User: How does this minibinder sit on its target, an SgcJ/EcaC family oxidoreductase from Bacteroidota?

Target: MIWKIFLFRKQEAMTDEQIIRDKITTLGDIFKNPNDELFNTLFTADCDYITFMGEHLKGIKENLRVHTALANNWLFKGAELFTDIKQIKFPAENVAIVIATGAIKFRWQKKVNKKRLSINTNVFVKQNADWKIASFQNNRIKAPNFIQRLMMGK

Starting binder: MKKTAKEMAKEILESMREDMPEEVFEELIEIIDEEDDVEYDEEEVDDILLDVLDAYAYNNGLYFFLFFF

The two are predicted to dock like this:
């Protein structure tokens, strides 16, 4: 019966939540090998990407260009991105909001420095049964960074 | 006499010197020299290195670098 086979295939397809979780995991690859195909898989063409410092990267091309520059930096040799999803909510059928924490473990570190965690909001939109990030905003958790301490006369 | 946190941070930078431009290495050493020195502790060495890298990124307009994560 073709209708039951079709429903069975939809049940075997990844759930909306699983697709989103896989996208967040794949986000770690934007530092290793940034490229057009990867970014088109992750982001909408007109995505907004807001860095911790409040820089607004407008559109997928600017986002890719910046991440390509980072990937070519000596500091990121051997670095690993750790991500931990804290919450996924579906305020609408075609919209998801993901809260996650992130950290970079640089090659000299035995473990992630817990003073250097970030927290981010990912707004996903559903398009043609796929989910892409339409807006990303990042913040530092807790302590002032070195720049803030320097500005305070330290 | 045991090594201080700054001395250990410099040794870690030295181990990565071949991966970076010489002028970058020299700048990072100068920034480390501006830090207060403390007794060796693995967490203090890590904090010094991360603070030095933040200052370097700030001084060179590499704002995206600080917190894409």
């Amino acid at each position: 019966m073709i209708w039951k086979i079709f429903l069975f295939r939809k049940q075997e397809a990844m759930t909306d939540e699983q697709i989103i979780r896989d996208k967040i995991t794949t986000l770690g690859d934007i530092f290793k090998n940034p490229n057009d195909e990867l970014f088109n898989t992750l982001f909408t063409a007109d995505c907004d990407y807001i860095t911790f410092m409040g820089e607004h990267l407008k559109g997928i091309k600017e986002n890719l260009r910046v991440h390509t520059a980072l990937a070519n930096n000596w500091l990121f040799k051997g670095a690993e991105l750790f991500t931990d999803i804290k919450q996924i909510k579906f305020p609408a059928e075609n919209v998801a909001i993901v809260i996650a924490t992130g950290a970079i473990k640089f090659r000299w570190q035995k473990k992630v420095n817990k003073k250097r965690l970030s927290i981010n909001t990912n707004v996903f939109v559903k398009q043609n049964a796929d989910w892409k990030i339409a807006s990303f905003q990042n913040n530092r958790i807790k302590a002032p960074n070195f720049i803030q301490r320097l500005m305070m006369g330290k | 006499m045991k090594k201080t946190a700054k001395e250990m941070a410099k040794e870690i930078l030295e181990s990565m010197r071949e991966d970076m431009p010489e002028e970058v290495f020299e700048e990072l050493i100068e920034i480390i020299d501006e830090e207060d020195d403390v007794e060796y502790d693995e967490e203090e060495v890590d904090d010094i290195l991360l603070d030095v890298l933040d200052a370097y990124a700030y001084n060179n307009g590499l704002y995206f670098f600080l917190f894409f994560f």

Expert: The binder's I12, M16, L49, L50 and L53 gather around target W108, while its M20, V24, L28 and L53 meet target W74. Acidic side chains pair with nearby target lysines and arginines, and the aromatic C-terminal end lies against target F31, T51, F52, L70 and their neighbours. All structures and binding effects here are computed, not measured. Each mutant is compared with the template, the best design so far.

User: Binder L50, in helix 3, touches target F106, W108, N113 and R116; F64, in helix 4, touches target E55 and V66. Does L50K+F64W improve binding?

Expert: No, predicted binding is far worse, and no reliable pose emerges. Lysine may suit the aromatic, positively charged surroundings poorly, but either substitution could be responsible.

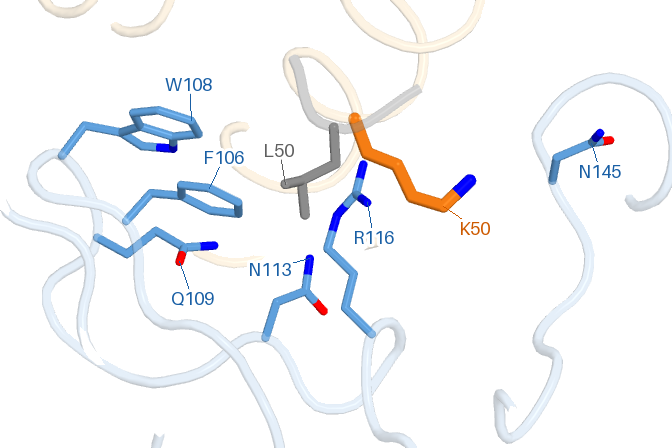
L50K near target F106, W108 and R116, with the old side chain gray, the new one orange and target residues blue. Here and below, any dashes link polar atoms that lie close in one sampled model; the text goes by what most predictions agree on, which may be fewer bonds.

User: Binder E42, in helix 3, pairs with target K110; F65, in helix 4, rests on target N73. After E42L+F65H, is binding more or less avid?

Expert: Less avid, by prediction, with an uncertain pose. Losing the salt bridge or making the ring more polar could each contribute.

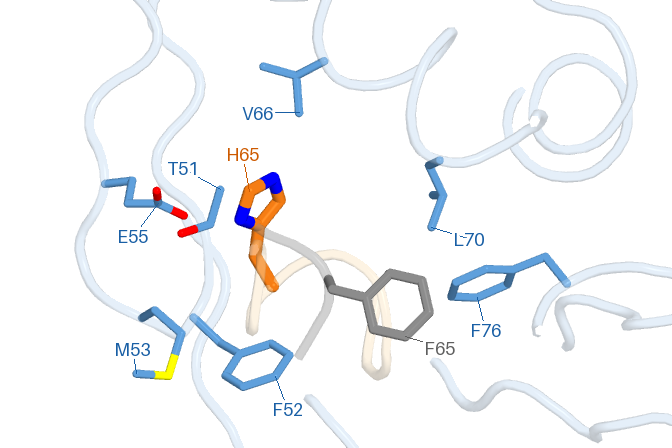
F65H with target V66, L70 and F76.

User: Binder N59, in helix 3, has no lasting contact. F67, in helix 4, touches target F52, and its backbone hydrogen-bonds to target N138. What would you anticipate from N59Q+F67S?

Expert: A predicted improvement, making this the template. Binder Q59 stays uninvolved, while S67 hydrogen-bonds to target T51 and fits against T51 and M53. A small hydroxyl side chain plausibly suits this spot, though neither substitution is tested alone.

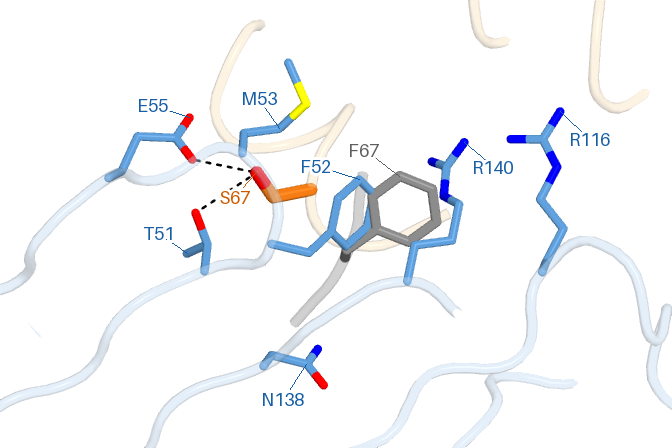
F67S beside target T51, F52 and M53.

User: Binder D19, in helix 1, forms salt bridges with target K77 and R107. Does D19I help?

Expert: No, it is predicted to bind worse. Isoleucine reaches target W74, but that nonpolar contact apparently cannot replace the charge pairing.

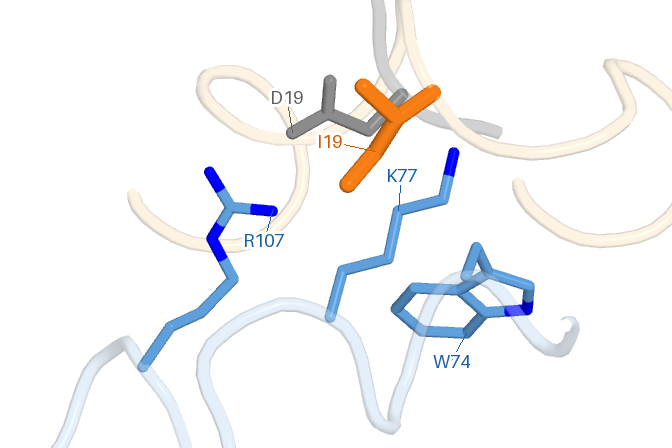
D19I with target W74, K77 and R107.

User: Binder M16, in helix 1, lies against target R107 and W108; D46, in helix 3, hydrogen-bonds to target W108, Q109 and N113. Is M16R+D46E more or less avid?

Expert: Far less avid in the prediction, with no dependable pose. Arginine may repel target R107, and the longer glutamate may misalign the hydrogen bonds.

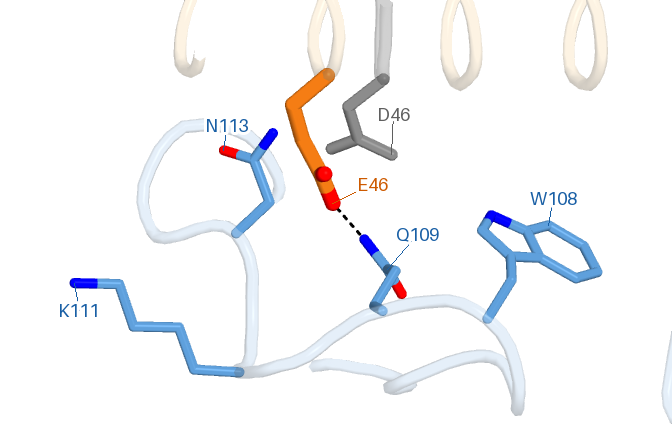
D46E beside target W108, Q109 and N113.

User: The binder's terminal F69 now touches target L75 and F106, with backbone hydrogen bonds to R116 and R140. What about changing it together with the hydrogen-bonding aspartate, as D46Y+F69Y?

Expert: A large predicted decline, with the pose unresolved. Tyrosine may be too bulky for the aspartate's polar niche, although the added terminal hydroxyl could also matter.

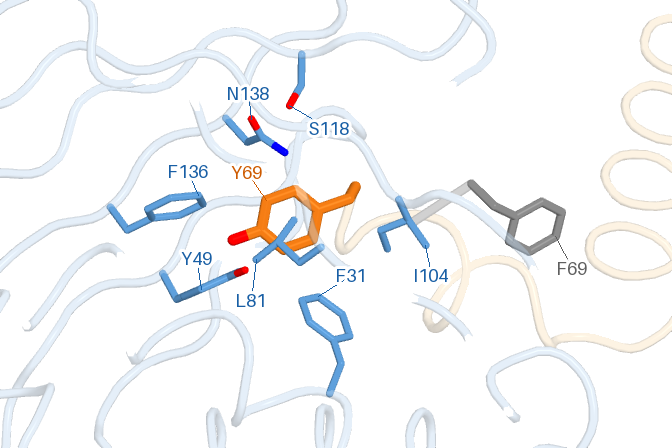
F69Y laid onto the earlier design's pose, near target F31, L81 and I104.

User: Does F69L alone, replacing that ring against target L75 and F106, make binding better?

Expert: Yes, predicted binding goes up, and F69L joins the template. Leucine retains the contact with target F106 and the backbone bond to R116. A smaller hydrophobe may fit more easily, but the contacts alone do not explain the gain.

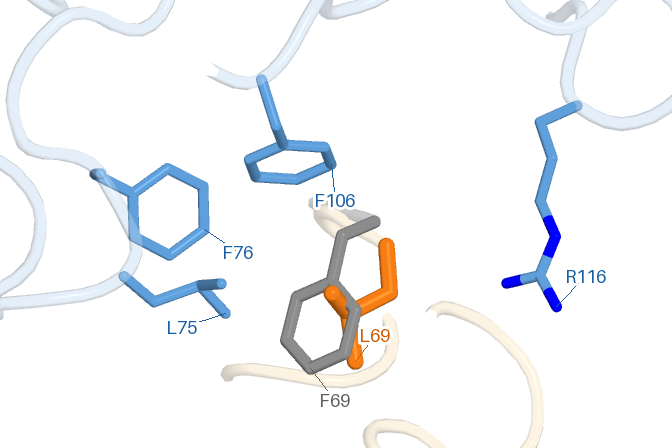
F69L with target L75, F106 and R116.

User: Binder D47, in helix 3, hydrogen-bonds to target N113 and pairs with K115. After D47W, is binding tighter or weaker?

Expert: Weaker, as modelled. Tryptophan leans on both residues but forms neither the hydrogen bond nor the salt bridge, suggesting that polar pairing matters more here than bulk.

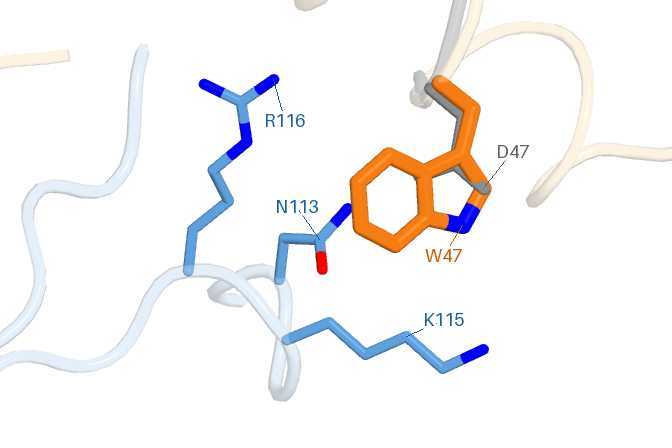
D47W beside target N113 and K115.

User: Binder L50 still sits by target F106 and W108, while F68, in helix 4, nestles among target F31, T51, L70, F76 and I104. What do you expect from L50D+F68V?

Expert: A steep computed decline, without a trustworthy pose. Aspartate brings charge to a nonpolar contact, and valine probably underfills the ring's pocket; their effects cannot be separated.

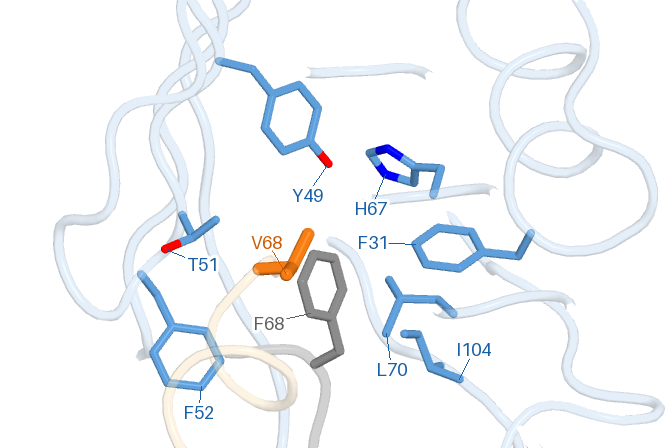
F68V laid onto the earlier design's pose, among target F31, T51, L70 and I104.

User: Binder F64 now contacts target E55, L57 and V66. Does F64E bind better?

Expert: No, predicted binding stays about the same, so the template stands. Glutamate gains a salt bridge to target R65 and a backbone hydrogen bond to E55. Repulsion from target E55 and E62 may offset these, as may losing binder S67's bond to the target M53 backbone.

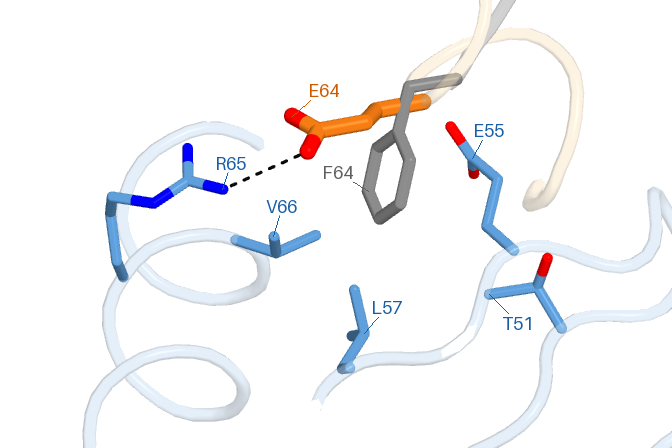
F64E with target E55, R65 and V66.

User: Binder D19 pairs with target K77 and R107; L49, in helix 3, touches target W108. Is D19Y+L49F more or less avid?

Expert: Much less avid, the prediction says. Tyrosine rests on target R107 and phenylalanine still meets W108, but the salt bridges disappear. Their loss probably hurts, as with D19I, and the larger ring might add crowding.

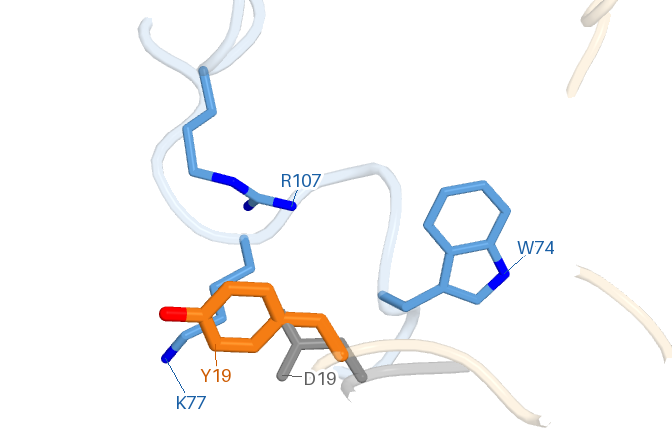
D19Y near target K77 and R107.

User: Binder Y63, in helix 4, only grazes target M53 and E55. With L49 against target W108, what would L49Y+Y63M do?

Expert: Predicted binding falls sharply, and no pose is convincing. Both mutants with an aromatic at binder position 49 fare badly, hinting at limited room, but each carries another substitution.

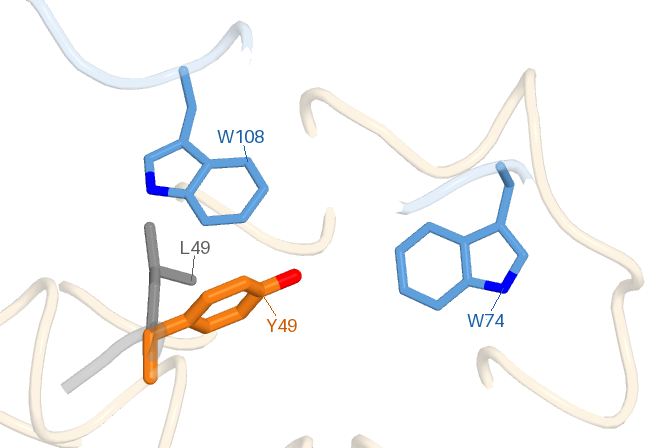
L49Y with target W74 and W108.

User: Binder L28, in helix 2, touches target W74, and D47 holds target N113 and K115. Does L28S+D47Y strengthen binding?

Expert: No, it is modelled as far worse. Neither new residue keeps a stable contact, and the binder shifts: its Y56 meets target W74, while its D51 loses a salt bridge to target R116. The replaced residues may help set the orientation.

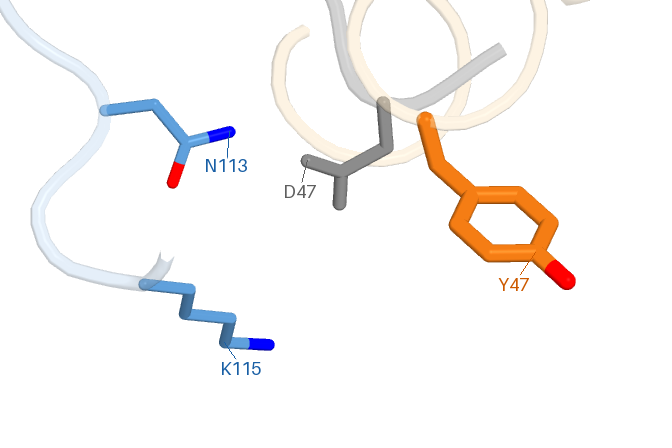
D47Y with target N113 and K115.

User: At those same contacts, does L28F+D47R bind more or less avidly?

Expert: Far less avidly, by prediction. Phenylalanine still touches target W74, but arginine finds no steady partner. The pose moves, separating binder E42 from target K110. Repulsion between the arginine and target K115 is plausible, though the added ring may contribute.

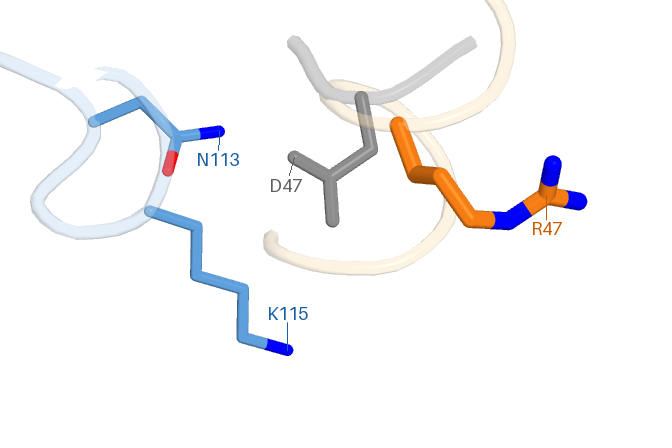
D47R with target N113 and K115.

User: Binder A57, in helix 3, has no stable contact, while F64 lies on target E55, L57 and V66. What would you anticipate from A57F+F64V?

Expert: A predicted improvement, and both enter the template. Binder F57 reaches target L75, while V64 merely brushes target E55 and V66. Binder S67 gains contact with target F52, although binder M16 leaves target W74 and binder L69 loses its backbone bond to target R116. The new hydrophobic contact may outweigh those losses, or valine may let helix 4 settle.

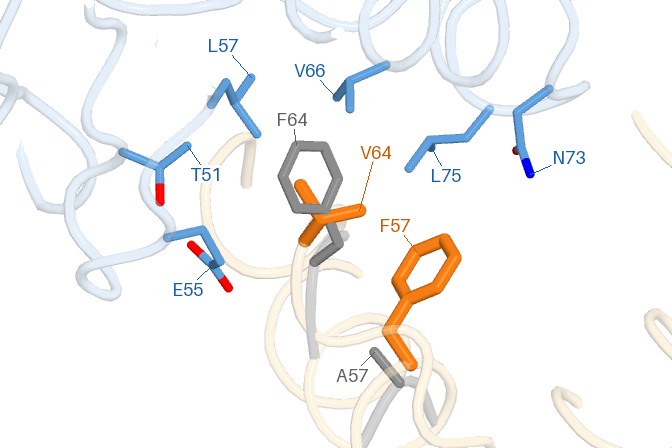
A57F+F64V with target E55, V66 and L75.

User: Binder D47 still engages target N113 and K115, and L69 touches target F106. Is D47S+L69W better?

Expert: No, computed binding is much worse. Serine scarcely reaches target N113 and loses the salt bridge. Tryptophan contacts target L75 and F106, with a backbone bond to R140, while binder F68 trades target F76 and I104 for Y49. Both the missing charge and the disturbed pocket could matter.

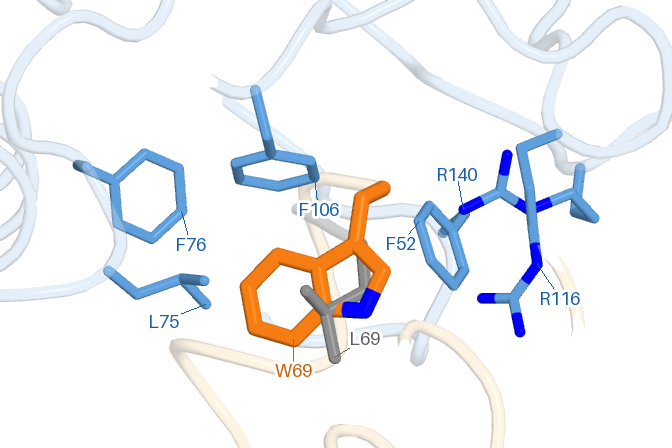
L69W near target L75, F106 and R140.

User: Binder L53, in helix 3, sits among target W74, L75 and W108. After L53K, is binding more or less avid?

Expert: Far less avid, as modelled. Lysine touches target L75 and F106 but leaves both tryptophans and approaches the positive R116. Binder F68 also loses target F76. Lost hydrophobic packing and charge repulsion are the likely costs.

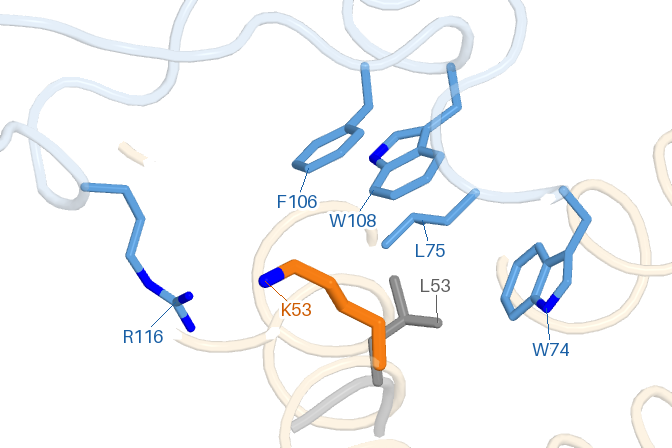
L53K among target W74, L75, W108 and R116.

User: Which design comes out best, and what does this target want?

Expert: The design carrying A57F+N59Q+F64V+F67S+L69, written as substitutions A57F+N59Q+F64V+F67S+F69L, is predicted to bind far better than the start: MKKTAKEMAKEILESMREDMPEEVFEELIEIIDEEDDVEYDEEEVDDILLDVLDAYFYQNGLYVFLSFL

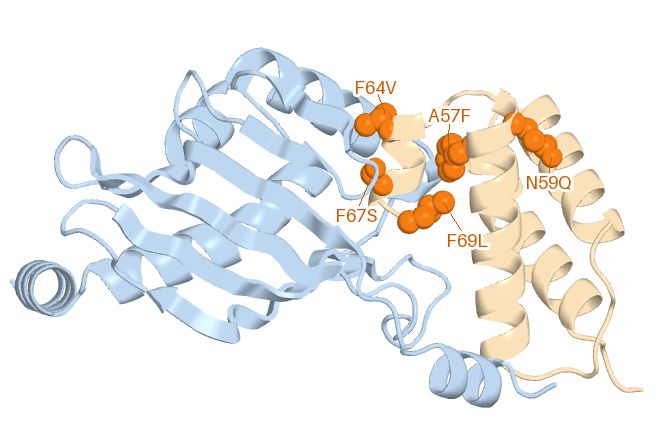
The final complex, with the target pale blue, the binder pale orange and side chains that differ from the start as orange spheres.

The predictions favor a hydrophobic face against target W74, L75 and W108. Binder L53 has the clearest support; evidence for M16, L28, L49, L50 and F57 comes from paired substitutions. Around that face they favor acids, especially binder D19 facing target K77 and R107, and binder D47 facing target N113 and K115. Binder D46's hydrogen bonds and E42's salt bridge probably help too.

Toward the binder's C-terminus, they favor F68 in the pocket by target F31 and I104, a small hydrogen-bonding residue at 67, and leucine over phenylalanine at 69, while 64 needs no ring. They argue against placing charge in the hydrophobic face or trading the surrounding acids for bulky side chains.